# Refining a nanobody against a bacterial anti-sigma factor antagonist

Our target was a bacterial anti-sigma factor antagonist: MQASILNEAGKAVIKLVGRFDFNTHREFRGSYEPLVSDTSVRSVVVDFSGVDYLDSSALGMLLMLRDKLGGANKEVALTGVRGNVKQVLDIANFGKLFQIS

Our starting binder was this 125-residue nanobody: EVQLVESGGGLVQPGGSLTLSCAASGFTFSKYAMAWYRQAPGKKRELVAGILSDGSSNYMDSVKGRFTISRDNAKNSVYLQMNSLRAEDTAVYYCATNLKYDYFGWYAIFSADLWGQGTLVTVSS

Co-folded model of the target and the binder:
């Protein structure tokens, strides 16, 4: 998996490409961890449009992201949710935890 | 006192096997996800494998198919069976968890902040 960040005027978009699974925890944490303390960032969007697979361990990583950014008073949303990603997030009822589009 | 104590490390030839053990004390072991991490000389500590309280397990691709994580809740222990060992597996291996996050399972593994002292595994011909 690759994670890339585009930061525009207080909105950061984390674009994920590939498989989001147990092996990706370090790269995923590295993508959002700097944003937690970045005072110029007010909202973060995780873009799944390039993700073709997501497993249950990735759900834990998303909860960690939500916990860290929410503790820093930053808005968090998920976008580009479709296919396998949508199925996994729907089964886990993540719509209760995130703004998903 | 909360403790994690690793054992079972040693010197082994490439292709060999070892079993690592981690004895936990001072908390309700069966509630918590457990992980093995390792740190090779000059490298950052990296995740190897994790196991949830219900026995569900997962592995980094570098060890998948060669390593097996398991737990025995009656003995408050987690194990790492390492087969087909390679030189790149040489590292200090740490047992780890995070006692704040039993609710999230995998989250506790990724955010580990409670560590044992480690056990050294050397794979050398």
């Amino acid at each position: 998996m690759q994670a890339s960040i585009l930061n525009e005027a207080g909105k950061a978009v984390i674009k994920l490409v590939g498989r989001f699974d147990f092996n990706t925890h370090r790269e995923f944490r590295g993508s959002y961890e700097p944003l937690v303390s970045d005072t110029s960032v007010r909202s973060v969007v995780v873009d799944f449009s390039g993700v073709d697979y997501l497993d249950s361990s990735a759900l834990g990583m998303l909860l960690m992201l939500r916990d860290k950014l929410g503790g820093a008073n930053k808005e968090v949303a998920l976008t580009g949710v479709r296919g396998n990603v949508k199925q996994v997030l729907d089964i886990a009822n993540f719509g209760k935890l995130f703004q998903i589009s | 006192e909360v403790q994690l104590v690793e054992s079972g490390g040693g010197l082994v030839q490439p292709g060999g096997s070892l079993t690592l053990s981690c004895a936990a004390s001072g908390f309700t072991f069966s509630k918590y996800a457990m992980a093995w991490y390792r740190q090779a000389p000059g490298k950052k500590r990296e995740l190897v494998a994790g196991i949830l309280s219900d026995g569900s397990s997962n592995y980094m691709d570098s060890v998948k198919g060669r390593f097996t994580i398991s737990r025995d809740n009656a003995k408050n222990s987690v194990y790492l069976q390492m087969n087909s060992l390679r030189a790149e597996d040489t590292a200090v291996y740490y047992c780890a968890t995070n006692l704040k996050y039993d609710y999230f399972g995998w989250y506790a593994i990724f955010s580990a902040d409670l560590w044992g002292q480690g056990t050294l595994v050397t794979v050398s011909s």

The site was mostly helical, with the target's Phe22, Asn23, His25 and Arg26 on one stretch and Ser56 through Lys68 on another. Numbering runs sequentially along each chain, without an antibody scheme.

The nanobody's framework met the first stretch, and its second binding loop, CDR2, touched Phe22. The third loop, CDR3, laid four aromatic residues across the site: Phe104, Trp106, Tyr107 and Phe110.

Each step mutated the best design so far, which I'll call the parent. All structures and outcomes were model predictions, so experiments might show something different.

## 1. Positions 50 and 107

With isoleucine in place of Gly50 and asparagine in place of Tyr107, the binder was predicted to underperform the parent. Tyr107 had rested against the target's Leu63 and Met64 and hydrogen-bonded to Asp67. Asparagine may have been too short for that, but the variant could not be placed reliably, and either mutation could have been responsible.

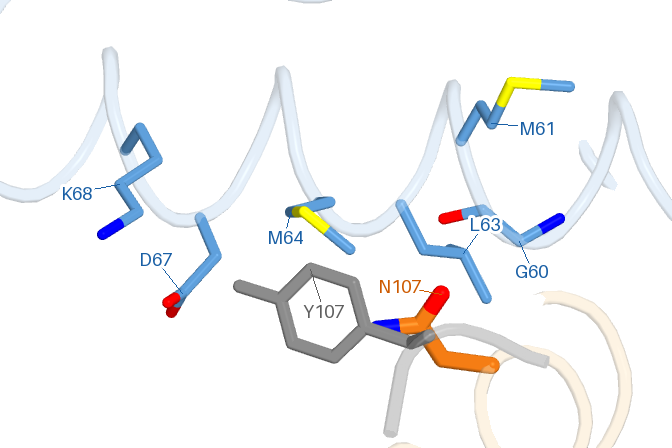
Asparagine (new, orange) in place of Tyr107 (old, gray), with target residues in blue, including Leu63, Met64 and Asp67. Dashes in these pictures mark polar contacts in a single prediction; only those that persist from model to model count as bonds in the text.

## 2. Positions 101 and 107

Tryptophan in place of Tyr101, with lysine in place of Tyr107, seemed unfavorable to predicted binding. You might imagine lysine pairing with the target's Asp67, which Tyr101 had only grazed, but no dependable structure emerged. Losing the ring at 107 was again a plausible cost, though not an isolated one.

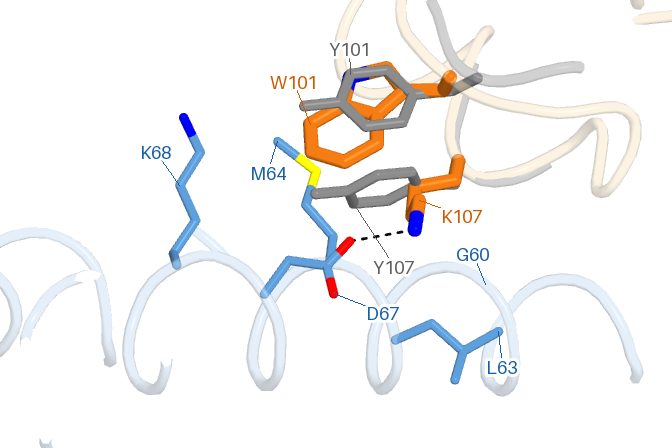
Lysine in place of Tyr107 and tryptophan in place of Tyr101, with target Leu63, Met64 and Asp67.

## 3. Position 50

Next it was tryptophan in place of Gly50, and predicted binding worsened. The glycine had sat just within reach of the target's Phe22. The new arrangement was uncertain, but there was probably little room for so large a side chain.

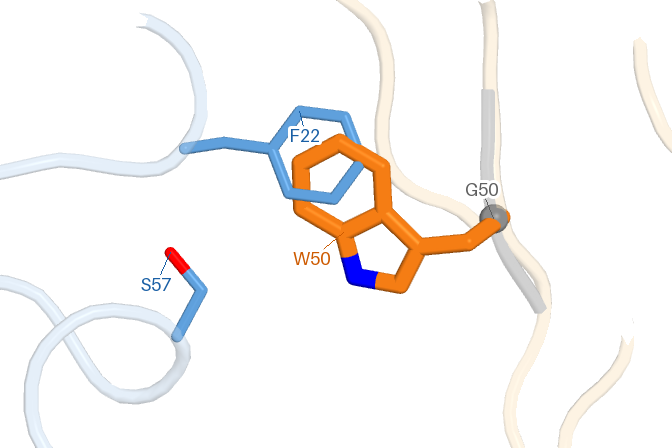
Tryptophan in place of Gly50, overlaid on the parent's pose, with target Phe22 and Ser57.

## 4. Position 106

There was reason to expect that phenylalanine in place of Trp106 made binding weaker. Tryptophan had spanned the target's Phe22, Ser56 and Ser57. The variant's contacts were unresolved, but a smaller ring without the indole NH apparently could not do the same job.

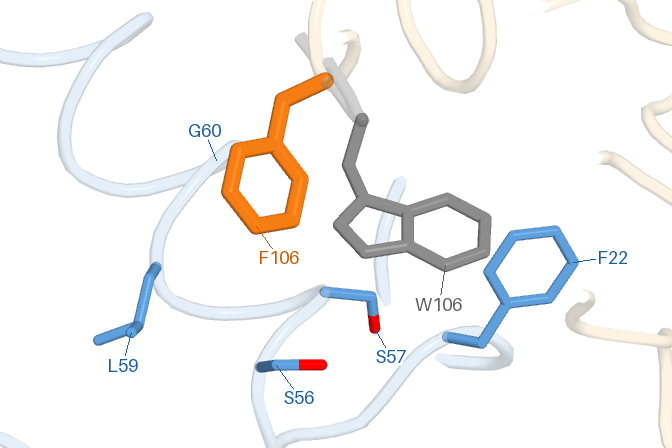
Phenylalanine in place of Trp106, overlaid on the parent's pose, with target Phe22, Ser56 and Ser57.

## 5. Position 58

According to the prediction, glutamate in place of Asn58 made the binder better at holding the target. This CDR2 residue still leaned on the target's Phe22, and now brought a negative charge near Asp55. Like charges repel, so the contacts did not explain the gain. Glu58 was carried forward.

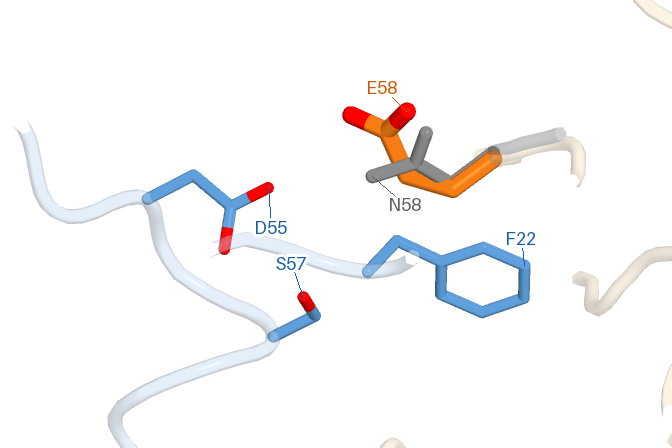
Glutamate in place of Asn58, with target Phe22, Asp55 and Ser57.

## 6. Positions 101 and 106

The computed outcome of lysine in place of Tyr101 and leucine in place of Trp106 was a less stable complex. In the new parent, Trp106 also hydrogen-bonded to the target's Ser56. Leucine's side chain cannot do that, although two mutations and no trustworthy structure left the cause open.

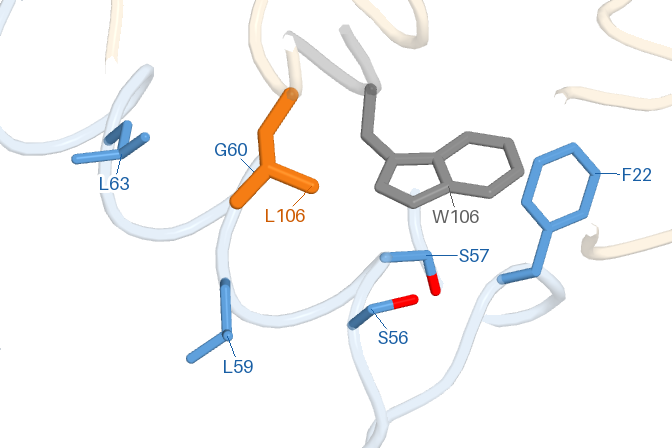
Leucine in place of Trp106, with target Phe22, Ser56 and Ser57.

## 7. Positions 58 and 101

With tyrosine in place of Glu58 and arginine in place of Tyr101, predicted binding fell far below the parent's. On paper, this removed a repulsion near the target's Asp55 and offered Asp67 a positive partner. Yet the variant found no convincing fit, and simple charge matching did not account for the result.

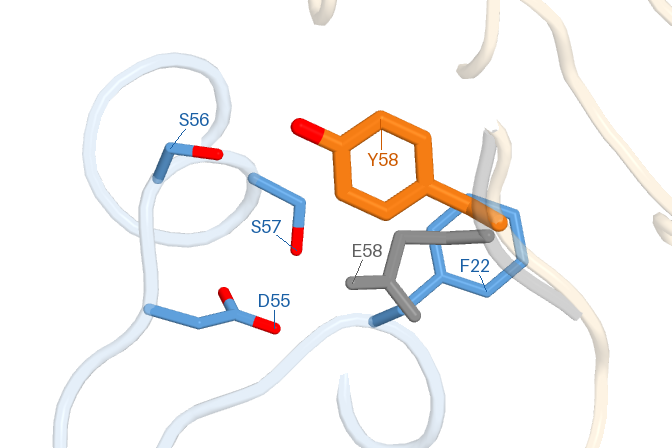
Tyrosine in place of Glu58, overlaid on the parent's pose, with target Phe22 and Asp55.

## 8. Positions 50 and 106

Methionine in place of Gly50, with histidine in place of Trp106, seemed highly unfavorable to modelled binding. The bound geometry was uncertain. Crowding beside the target's Phe22 and reduced coverage of Ser56 and Ser57 could both have contributed, in line with steps 3 and 4.

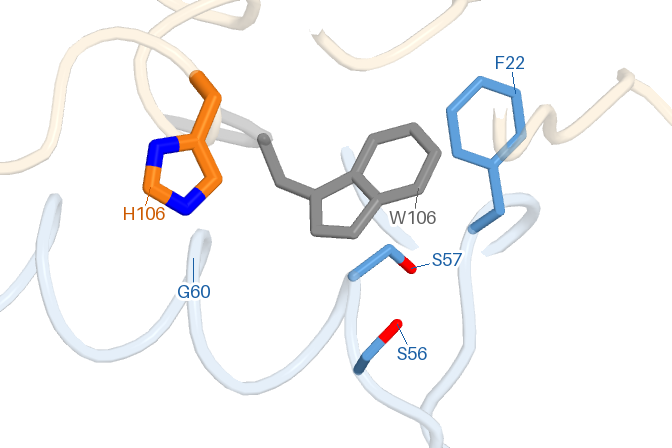
Histidine in place of Trp106, overlaid on the parent's pose, with target Phe22, Ser56 and Ser57.

## 9. Position 106

Then it was serine in place of Trp106, and predicted binding worsened sharply. Serine can hydrogen-bond, but it cannot stretch from the target's Phe22 to Ser56. With no reliable structure, we could only infer that tryptophan's broad surface mattered.

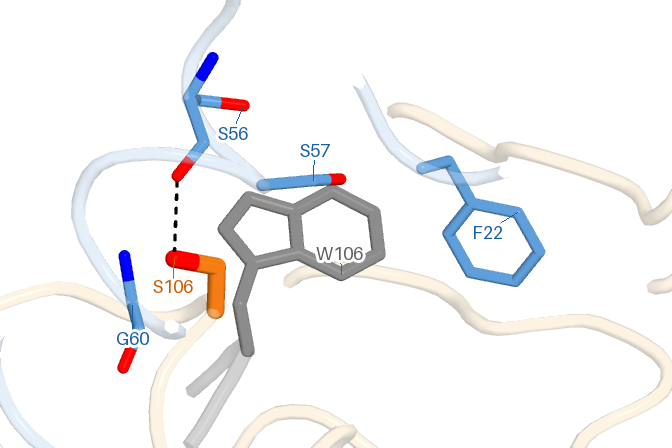
Serine in place of Trp106, with target Phe22, Ser56 and Ser57.

## 10. Positions 106 and 110

There was reason to expect that phenylalanine in place of Trp106, with tyrosine in place of Phe110, made binding much weaker. Phe110 had nestled among the target's Phe22, His25, Ser57, Met61 and Met64. The variant's placement was unclear, and since phenylalanine at 106 had already hurt alone, we could not pin the loss on tyrosine.

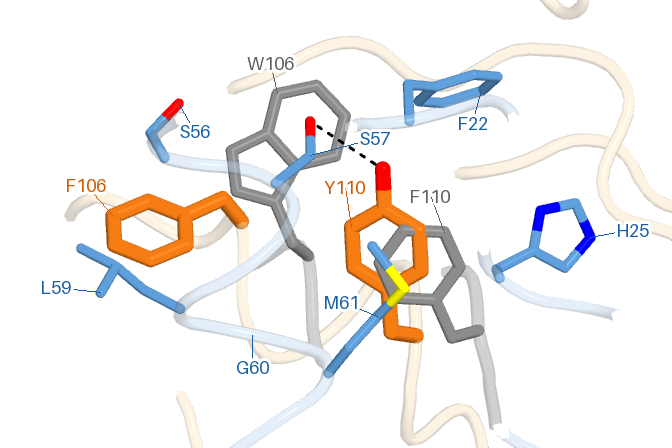
Tyrosine in place of Phe110 and phenylalanine in place of Trp106, with target Phe22, His25, Ser57 and Met61.

## 11. Position 58

According to the prediction, isoleucine in place of Glu58 made the binder far worse at holding the target. A hydrophobic neighbor might seem to suit the target's Phe22, but no credible complex resulted. Perhaps this position needed a flexible polar side chain, as asparagine and glutamate had provided.

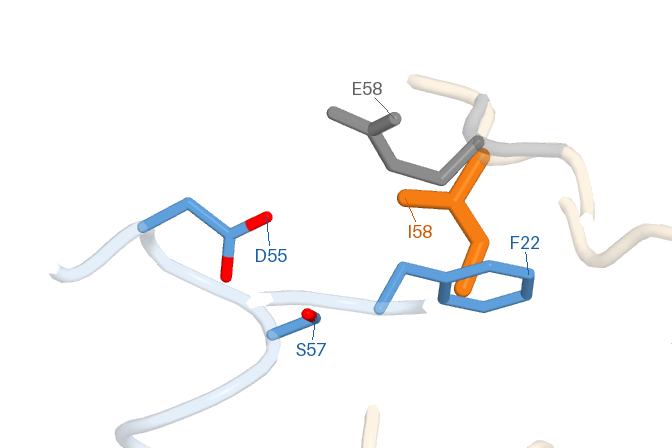
Isoleucine in place of Glu58, overlaid on the parent's pose, with target Phe22 and Asp55.

## 12. Position 106

The computed outcome of threonine in place of Trp106 was a greatly destabilized complex. Its contacts could not be assigned, but like serine, threonine probably left the target's Phe22, Ser56 and Ser57 poorly covered.

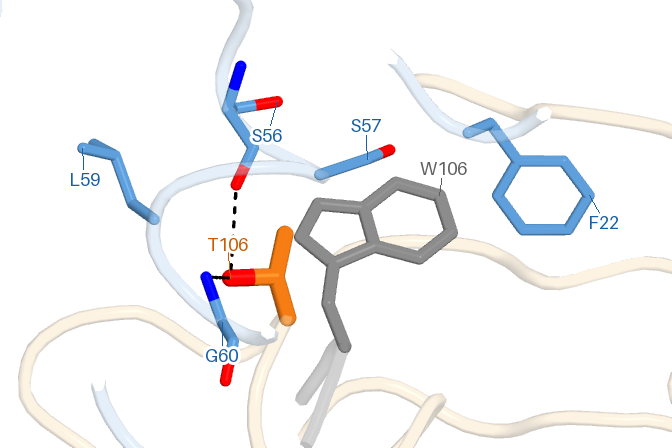
Threonine in place of Trp106, with target Phe22, Ser56 and Ser57.

## 13. Positions 59 and 110

With arginine in place of Tyr59 and tyrosine in place of Phe110, the binder was predicted to roughly match the parent. Position 59 in CDR2 remained marginal. Tyr110 gained hydrogen bonds to the target's Ser57 and contact with Gly60, but lost Met64 and a backbone hydrogen bond to Arg29. These may have cancelled out, and the parent was retained.

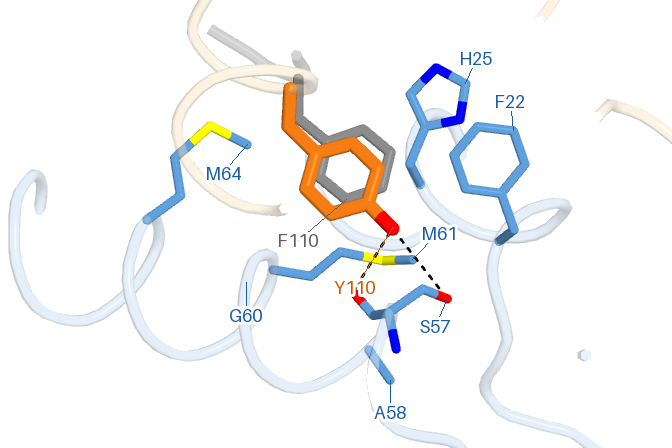
Tyrosine in place of Phe110, with target Phe22, His25, Ser57 and Met61.

## 14. Positions 111 and 112

Glutamate in place of Ser111, with proline in place of Ala112, seemed favorable to predicted binding. Serine had only brushed the target's Arg29 and Met64. Glutamate lay against both and formed salt bridges with Arg29 and Lys68, while the binder's Ile109 gained contact with target Phe22.

Proline, like alanine, made no lasting contact, though it may have stiffened CDR3. The salt bridges were an attractive explanation, but the mutations came together, and both were kept.

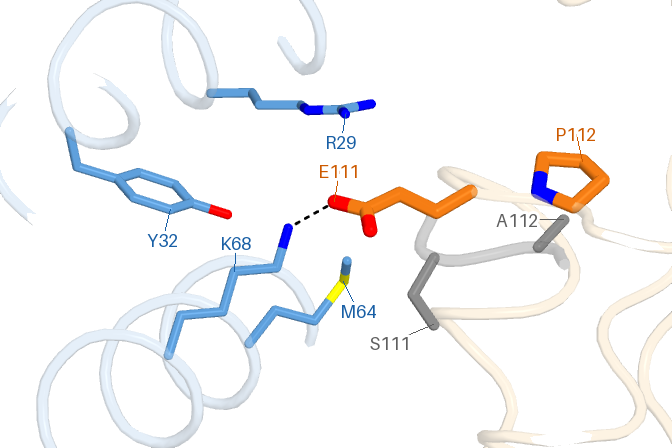
Glutamate in place of Ser111 and proline in place of Ala112, with target Arg29, Met64 and Lys68.

## 15. Position 59

Here it was threonine in place of Tyr59, and computed binding worsened. Both residues merely skimmed the target's Phe22 and Asn23, so the contacts offered no explanation.

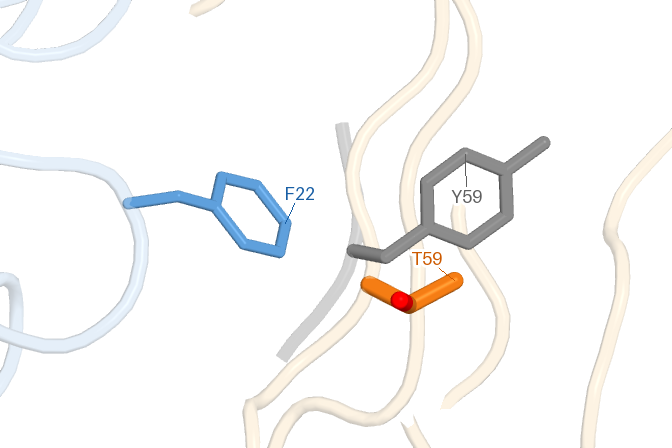
Threonine in place of Tyr59, with target Phe22.

## 16. Positions 107 and 110

There was reason to expect that histidine in place of Tyr107, with leucine in place of Phe110, made binding much weaker. His107 touched the target's Gly60, Leu63 and Met64, but traded the Asp67 hydrogen bond for one to Met64's backbone. Leu110 kept target His25 and Met61 and made a backbone hydrogen bond to Arg29, but lost Phe22, Ser57 and Met64. The new contacts apparently could not repay those losses.

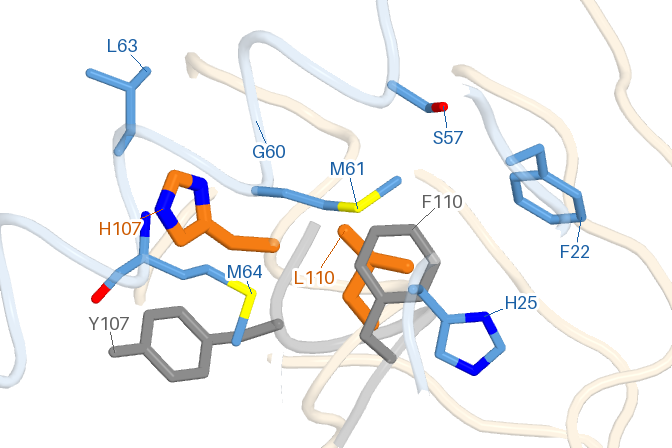
Leucine in place of Phe110 and histidine in place of Tyr107, with target Phe22, His25, Met61 and Met64.

## 17. Position 111

According to the prediction, aspartate in place of Glu111 left the binder about as good at holding the target. The shorter acid gave up packing against the target's Arg29 but kept Met64 and both salt bridges, suggesting that charge mattered more than length. Glu111 stayed.

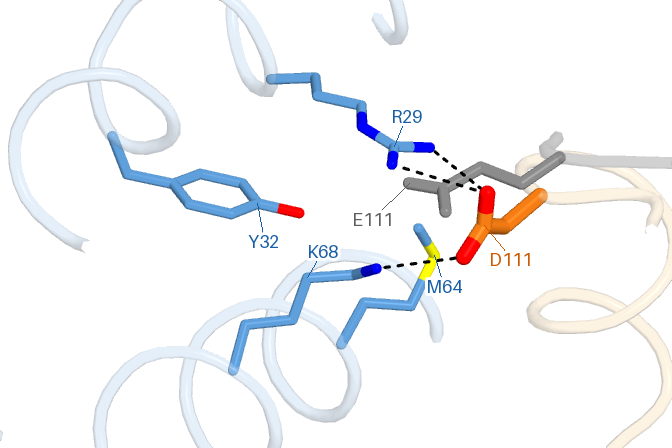
Aspartate in place of Glu111, with target Arg29, Met64 and Lys68.

## 18. Positions 100 and 104

The computed outcome of arginine in place of Lys100 and glycine in place of Phe104 was a more stable complex. Neither new residue held a steady contact, and Phe104's packing against the target's Gly60 and Leu63 disappeared. However, the binder's Tyr103 now touched and hydrogen-bonded to target Asp67, while Glu111 came near the like-charged target Glu33. Glycine may have let CDR3 settle differently, but its effect was not isolated. Both mutations went forward.

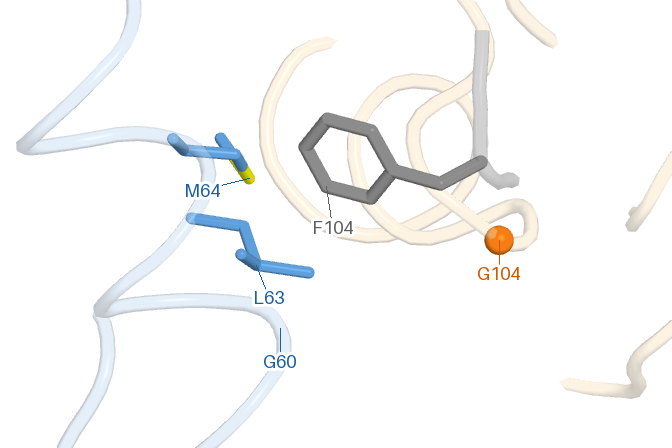
Glycine in place of Phe104, with target Gly60, Leu63 and Met64.

## 19. Position 32

With asparagine in place of the nanobody's Tyr32, the binder was predicted to outbind the parent. Neither residue at this CDR1 position engaged the target steadily, but the binder's Arg100 gained a salt bridge with target Asp67. The smaller side chain may have given CDR3 room to adjust. Asn32 was kept.

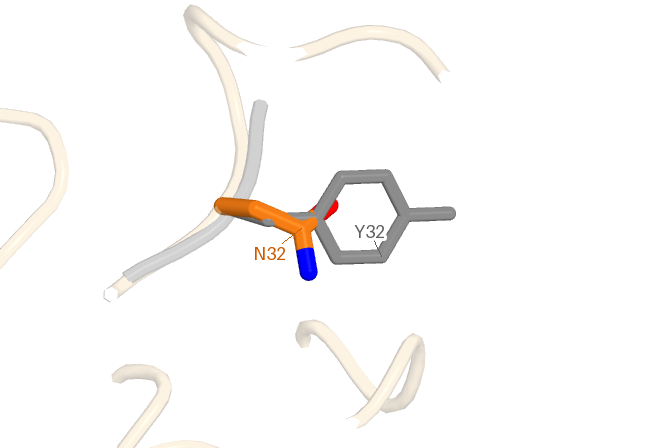
Asparagine in place of the binder's Tyr32, with no target residue close enough to draw.

## What this target wants from a binder

The best design came from step 19 and was predicted to bind far better than the start. It carried Asn32, Glu58, Arg100, Gly104, Glu111 and Pro112.

Here is its sequence: EVQLVESGGGLVQPGGSLTLSCAASGFTFSKNAMAWYRQAPGKKRELVAGILSDGSSEYMDSVKGRFTISRDNAKNSVYLQMNSLRAEDTAVYYCATNLRYDYGGWYAIFEPDLWGQGTLVTVSS

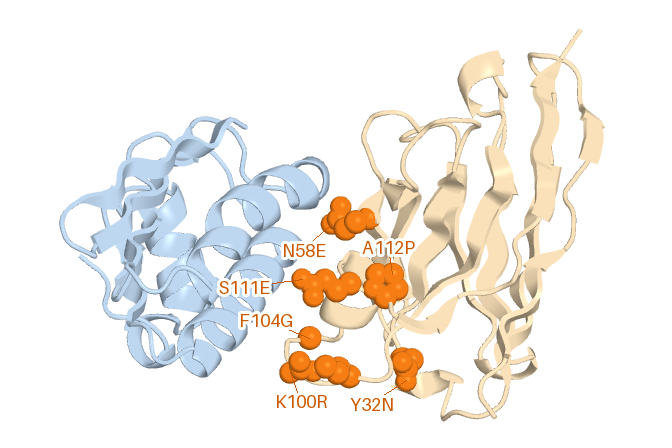
The whole final complex, with the target pale blue, the binder pale orange and side chains that differ from the start as orange spheres.

So what did the predictions favor? First, an aromatic core in CDR3: tryptophan at 106 over the target's Phe22 and Ser57, phenylalanine or possibly tyrosine at 110 beside Phe22, His25 and Met61, and tyrosine at 107 reaching Met64 and Asp67. The case for 107 and 110 rested on paired mutations. The framework's Arg45, Leu47, Met60 and Asp61 held the target's Phe22 to Arg26 stretch, but were never varied.

Second, they favored complementary charges around that core: an acid at 111 between the target's Arg29 and Lys68, and Arg100, alongside Tyr103, facing target Asp67. Glutamate was preferred at 58 despite the nearby target Asp55. Smaller residues at binder positions 32 and 104 accompanied gains that were probably indirect.

Finally, the predictions argued against shrinking Trp106, adding bulk at Gly50, or putting isoleucine at 58 or threonine at 59.